# A minibinder against Sigma-70 region 4

The starting design is a 74-residue minibinder that lays its third helix against region 4 of Sigma-70 from Thomasclavelia. No experiment stands behind the structures or binding outcomes described here; all are predictions.

Target sequence: MDYNERVQYLKSYRDKLDQLTYVDGQIMGIKAISYGPALGTRQSIEQLYAKKEAIFNEMEKIEHTIDTLKNIQERLVLKYAYIHLMQYDEIAKKMGFSERNVYRYRRNAINNLEI

Starting binder: DDDDSNDTVPELEAQLKALKAQMEEAAKNDPKRLKKLQKRLLRIARRAAKHPGSPEGMFLELFVEIVMRRFMNQ

Here is the predicted structure of the unmutated complex.
């Protein structure tokens, strides 16, 4: 897997968070209108909860992939940037680094990632 | 983990892993149990906050945030 493919793999975590928001909206919408004389919608609510669980399992795979990195600073940078979606100036402040140093750890982390 | 002891980072991590598994099961069909487990999650989060500044403490804090995001309806 090349560098850009690794970046897209990490970025897919944000896409999965967006999918969860959409599925949560579907569940809330069905509950709001299905309380009345709803027909056959209970099966789709159970399917939506199963979809949420599948999305969480995929997110956990990405998390565990980051956890295989041996360097602690590389793991922290990727978790802050791609799992917790922090801005790089905030990551720098949190870790006590310059932004340039954060970007260096990020690049090294992505090169060392085993997918 | 029902006391106010100074649990270590590895002990809190193990407690959080076990709690996460219990919350996954409760979320399927046991909302009363899930609410009890949410209270226990908040206790673990408070104990985790006592370990700031080390890399291991930072990882624990991030793990707490992931579990809370999933089960506290953020």
């Amino acid at each position: 897997m090349d560098y850009n493919e690794r970046v897209q793999y990490l970025k897919s975590y944000r896409d999965k968070l967006d999918q969860l928001t959409y599925v949560d909206g579907q569940i809330m919408g069905i509950k709001a209108i299905s309380y009345g004389p709803a027909l056959g919608t209970r099966q789709s609510i159970e399917q939506l909860y199963a979809k949420k669980e599948a999305i969480f399992n995929e997110m956990e795979k990405i998390e565990h992939t980051i956890d295989t990195l041996k360097n602690i600073q590389e793991r922290l940078v990727l978790k802050y940037a791609y799992i917790h979606l922090m801005q790089y100036d905030e990551i720098a402040k949190k870790m006590g680094f310059s932004e340039r140093n954060v970007y260096r750890y990020r690049r090294n982390a992505i090169n060392n990632l085993e997918i | 983990d029902d006391d106010d002891s100074n649990d270590t980072v590895p002990e809190l991590e193990a407690q959080l892993k076990a709690l996460k598994a219990q919350m996954e099961e409760a979320a399927k069909n046991d909302p009363k149990r899930l609410k009890k487990l949410q209270k226990r999650l908040l206790r673990i989060a408070r104990r985790a906050a006592k370990h700031p500044g080390s890399p291991e403490g930072m990882f624990l804090e991030l793990f707490v945030e992931i579990v809370m995001r999933r089960f506290m309806n953020q």

Along helix 3, binder Pro55, Met58 and Phe59 cover a patch formed by target Ile72, Arg75, Leu76 and Lys79. Binder Leu62, Glu65 and Ile66 gather around target His84, while binder Arg69 reaches target Tyr13. Target Glu60 forms salt bridges with binder Arg70 and, from helix 1, Lys20.

Each variant is built on the current lead and compared with it, beginning with this design.

## 1. Lys20Ala

All told, the Lys20Ala variant is predicted to bind the target far more weakly. Alanine is too short and nonpolar to replace the lysine's salt bridge with target Glu60, and no reliable bound arrangement emerges. A polar link from helix 1 may help seat the binder, and the starting design is kept.

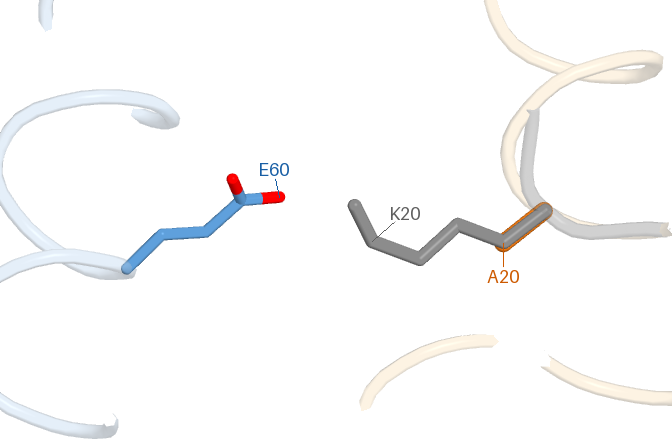
Lys20Ala laid onto the earlier pose near target Glu60, with the old side chain gray, the new one orange and the target blue. Throughout, dashed lines are the polar contacts of just the one model drawn; the description keeps to bonds found in a majority of the models.

## 2. Ile66Thr

The computed verdict on Ile66Thr is an improved binder. Isoleucine rests against target Ile83 and His84, whereas threonine only grazes these and Glu63. Binder Phe59 also loses contact with target Ile72. A smaller, more polar residue may suit this partly charged site, though the contacts do not explain the gain. This variant becomes the current lead.

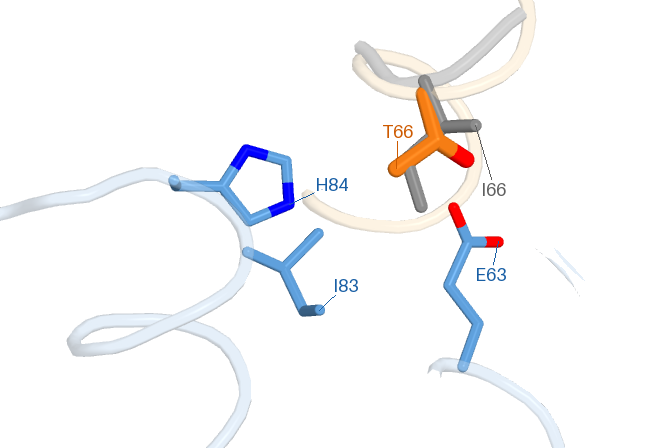
Ile66Thr beside target Glu63, Ile83 and His84.

## 3. Phe59Ile and Arg70Leu

Swapping in Phe59Ile and Arg70Leu is expected to leave a weaker binder. Isoleucine keeps the ring's contacts with target Leu76 and Lys79 and adds Ile72, but loses Asp67 and Arg75. Leucine still meets target Phe56 but gives up arginine's salt bridges to Glu53 and Glu60. The missing charge is a plausible cause, although neither edit is isolated. Both are dropped.

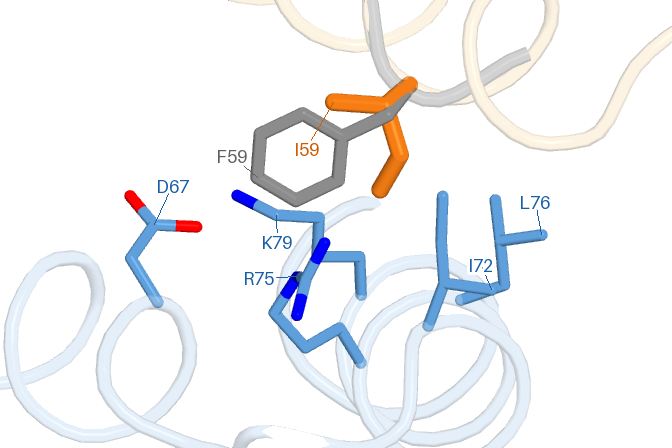
Phe59Ile among target Asp67, Ile72, Arg75, Leu76 and Lys79.

## 4. Leu62Tyr

Leu62Tyr is judged strongly detrimental to modelled binding. In the middle of the binding helix, leucine nestles against target Tyr80 and His84. With tyrosine the binder cannot be placed with confidence, perhaps because the long, rigid ring fits poorly between them. Leucine stays.

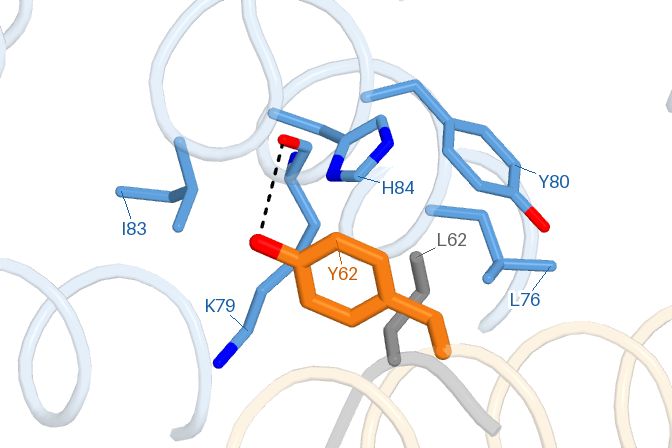
Leu62Tyr with target Lys79, Tyr80 and His84.

## 5. Leu62Pro

Once Leu62Pro is introduced, the predicted interaction weakens sharply. No dependable complex forms, and the edit is discarded. Proline removes the side chain that meets target Tyr80 and His84. It also lacks the backbone amide hydrogen that a helix uses for hydrogen bonding, so it probably distorts helix 3.

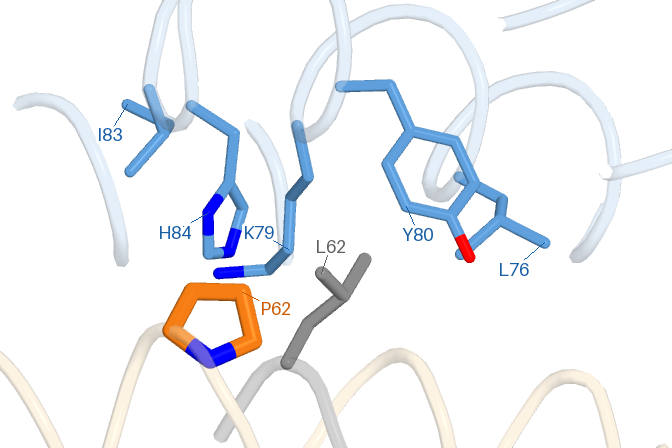
Leu62Pro facing target Lys79, Tyr80 and His84.

## 6. Pro55Lys

Introducing Pro55Lys is predicted to lower binding. Lysine touches target Ile72 just as proline does, but its neighbours shift: binder Glu56 leaves that isoleucine, binder Phe59 gains it, and binder Leu62 picks up target Lys79. These exchanges offer no clear explanation. Proline, which is retained, may help shape the beginning of helix 3.

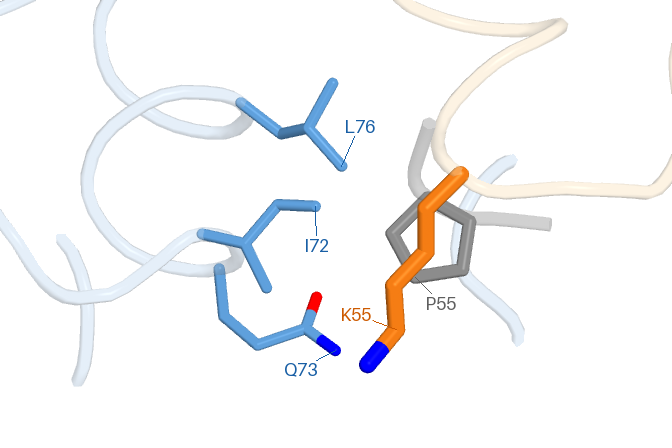
Pro55Lys near target Ile72, Gln73 and Leu76.

## 7. Phe59Asn and Leu62Pro

Taken together, Phe59Asn and Leu62Pro give much weaker predicted binding. In the current lead, these positions cover a target stretch that includes Arg75, Leu76, Tyr80 and His84; the variant finds no convincing seat and is set aside. Leu62Pro alone is similarly damaging, so little can be learned about the asparagine.

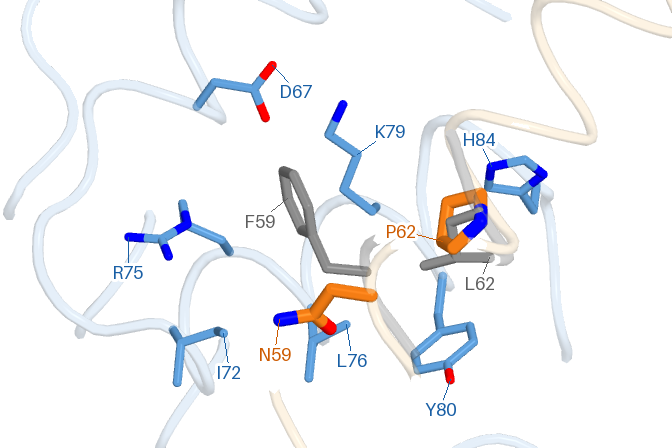
Phe59Asn and Leu62Pro laid onto the earlier pose, with target Arg75, Leu76, Tyr80 and His84.

## 8. Arg69Pro

For Arg69Pro, the computed verdict is a severely impaired binder. Arginine hydrogen-bonds to target Tyr13 and lies against Leu17. Proline cannot supply that hydrogen bond and likely disturbs the helix as well. The binder's placement becomes uncertain, and arginine is kept.

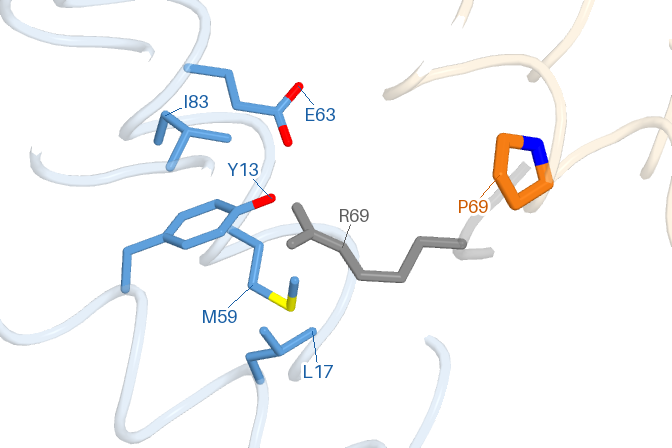
Arg69Pro opposite target Tyr13, Leu17 and Ile83.

## 9. Lys28Tyr and Thr66Arg

Swapping in Lys28Tyr and Thr66Arg leaves a binder predicted to be weaker. On helix 1, lysine has no lasting target contact, whereas tyrosine meets target Tyr49 and hydrogen-bonds to Glu53. Arginine replaces threonine's light touch with a hydrogen bond to target Tyr13 and a salt bridge to Glu63. The added contacts do not account for the decline, and neither edit can be blamed separately. Neither is carried forward.

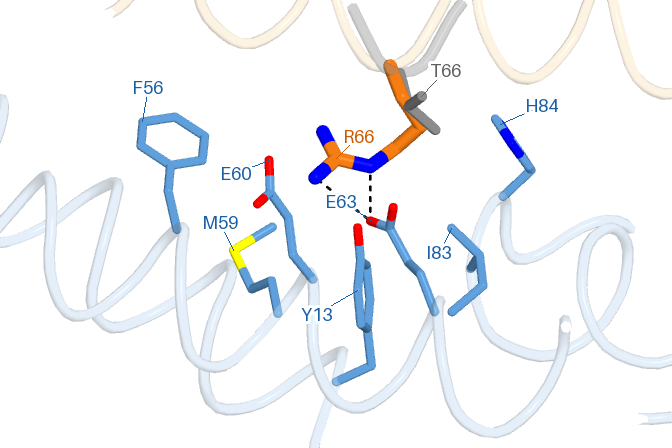
Thr66Arg amid target Tyr13, Glu63, Ile83 and His84.

## 10. Lys20His and Met58Gln

The pairing of Lys20His and Met58Gln is judged beneficial to modelled binding. Histidine holds target Glu60 through a hydrogen bond in place of a salt bridge, preserving the polar link that alanine cannot make. Glutamine, like methionine, lies against target Leu76, but its amide also hydrogen-bonds to target Tyr80 and the backbone of Lys94. Binder Arg70 gains packing against target Glu60 too. The glutamine's bonds may contribute, but the credit cannot be divided. Both edits enter the current lead.

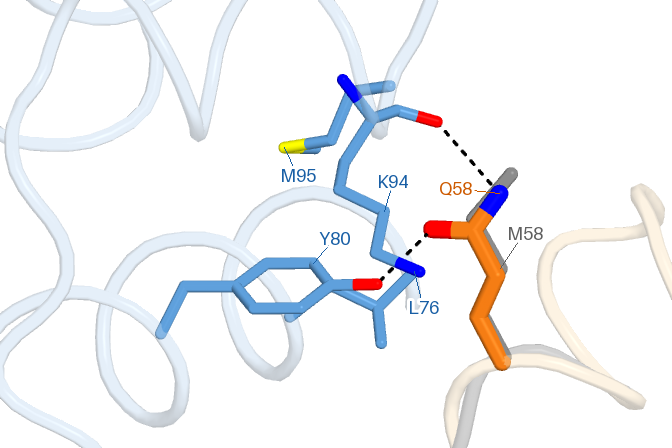
Met58Gln with target Leu76, Tyr80, Lys94 and Met95.

## 11. Arg70Val

Once Arg70Val is in place, the computed interaction weakens greatly. In the current lead, arginine forms salt bridges with target Glu53 and Glu60, hydrogen-bonds to Asn57 and rests on Phe56. The valine variant has no trustworthy bound structure, presumably because it lacks the reach and charge for this acidic patch. Arginine remains.

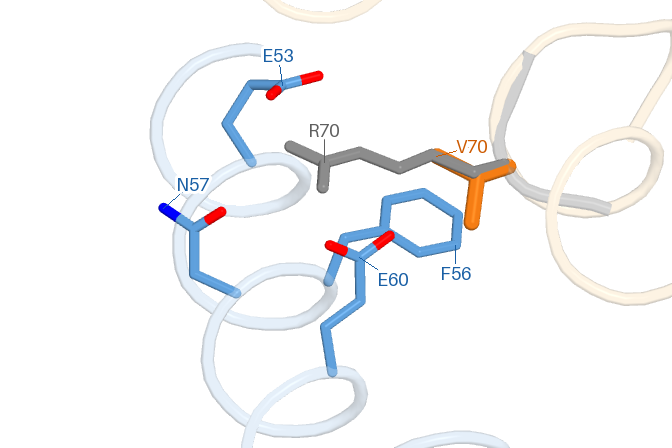
Arg70Val laid onto the earlier pose beside target Glu53, Phe56, Asn57 and Glu60.

## 12. Leu62Phe

Introducing Leu62Phe is expected to lower binding steeply. The ring keeps leucine's contacts with target Tyr80 and His84 and adds Lys79. Elsewhere some packing is gained, but binder Phe59 loses target Asp67 and Lys79, and binder Arg69 loses a hydrogen bond to the backbone of target Ile83. The larger residue seems to fit only by unsettling its neighbours, and it is not kept.

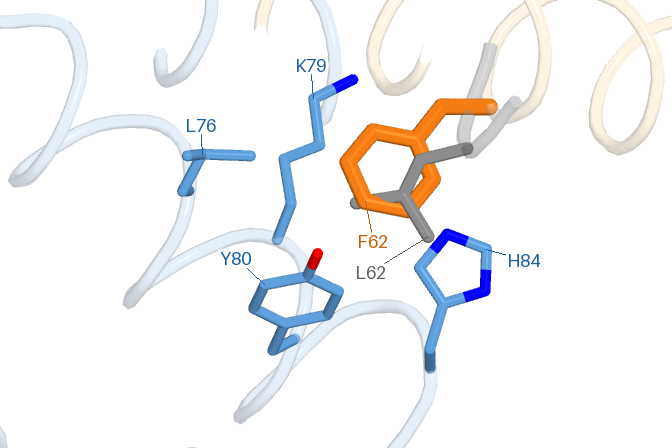
Leu62Phe against target Leu76, Lys79, Tyr80 and His84.

## 13. Leu62Gln

All told, the Leu62Gln variant binds far more weakly in the prediction. Leucine's packing against target Tyr80 and His84 gives way to an ill-defined complex. Glutamine is close to leucine in size and is comfortable in helices, which suggests that this site needs nonpolar character as well as fit. The current lead stands.

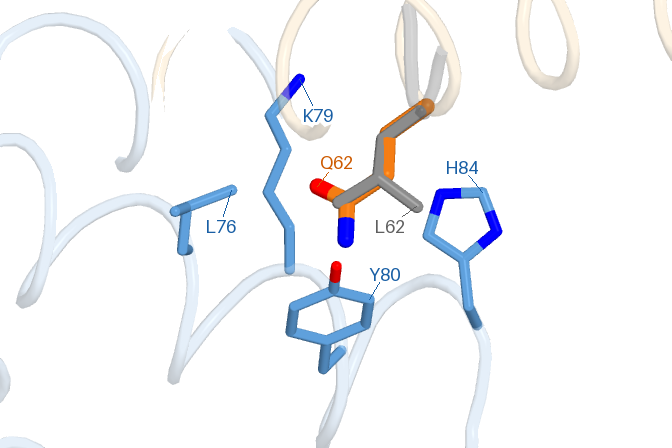
Leu62Gln laid onto the earlier pose by target Leu76, Lys79, Tyr80 and His84.

## 14. Arg70Ile

The predicted verdict on Arg70Ile is a greatly impaired binder. Isoleucine cannot reproduce the polar bonds to target Glu53, Asn57 and Glu60, and no secure placement results. As with valine and leucine, hydrocarbon alone appears a poor substitute for arginine, so the edit is dropped.

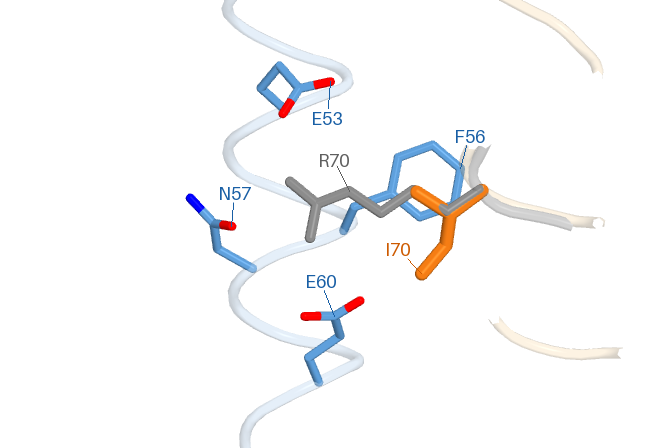
Arg70Ile laid onto the earlier pose near target Glu53, Phe56, Asn57 and Glu60.

## 15. Glu56Arg

Swapping in Glu56Arg is expected to leave a much weaker binder. Glutamate leans on target Ile72, while the arginine variant cannot be positioned reliably. That contact hardly explains so large an effect; repulsion from target Arg75 and Lys79 is one possibility. Glutamate stays.

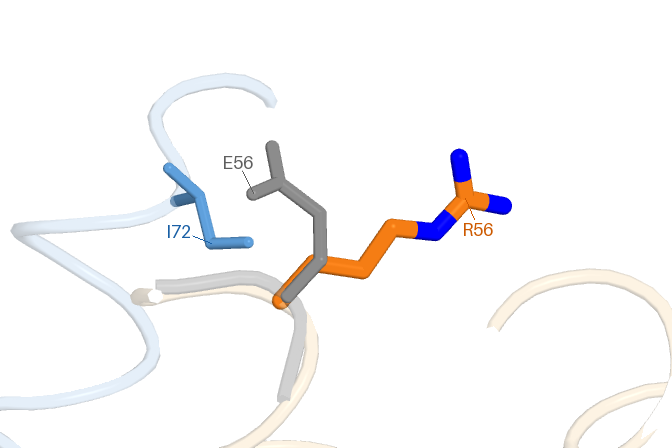
Glu56Arg laid onto the earlier pose next to target Ile72.

## 16. Phe59Glu

Phe59Glu is judged beneficial to predicted binding. Phenylalanine lies against target Asp67, Arg75 and Lys79, a charged setting for a nonpolar ring. Glutamate forms salt bridges with target Arg75 and Lys79 while packing against Ile72 and Lys79. This pairing apparently outweighs the like charge of nearby target Asp67, and the variant becomes the current lead.

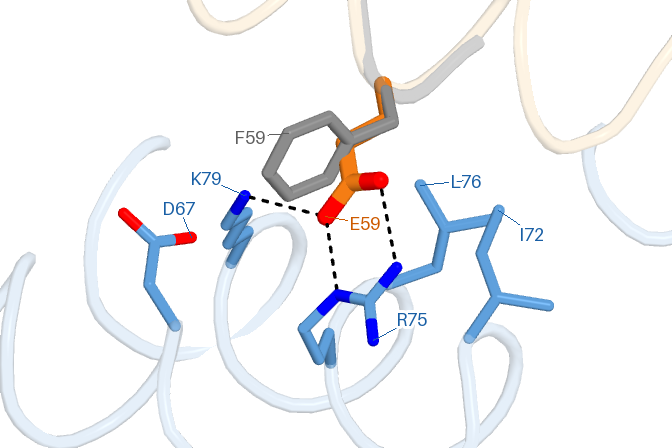
Phe59Glu among target Asp67, Ile72, Arg75, Leu76 and Lys79.

## What the target wants from a binder

The best design overall carries Lys20His, Met58Gln, Phe59Glu and Ile66Thr. It ranks far above the start in predicted binding, with a confidently modelled interface.

Final binder: DDDDSNDTVPELEAQLKALHAQMEEAAKNDPKRLKKLQKRLLRIARRAAKHPGSPEGQELELFVETVMRRFMNQ

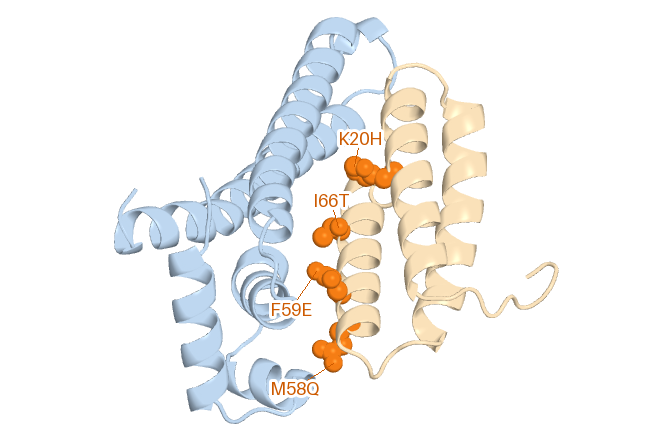
The final complex, with the target pale blue, the binder pale orange and side chains that differ from the start as orange spheres.

The predictions favor a helix with a compact nonpolar centre and complementary charges on either side. Binder Leu62 supplies that centre against target Tyr80 and His84. On one side, they favor binder Pro55, Glu56 and Glu59 near target Ile72 and the basic Arg75 and Lys79. On the other, they favor binder Arg69 against target Tyr13 and Leu17, and binder Arg70 against target Phe56 and Glu60. A small polar residue suits binder position 66, and the hydrogen-bonding His20 and Gln58 are favored as a pair.

In the binder, the predictions argue against aromatic or polar residues at 62, proline at 62 or 69, aliphatic residues at 70, positive charge at 55 or 56, and alanine at 20. They reward side chains matched to the local shape and charge more consistently than they reward added contacts.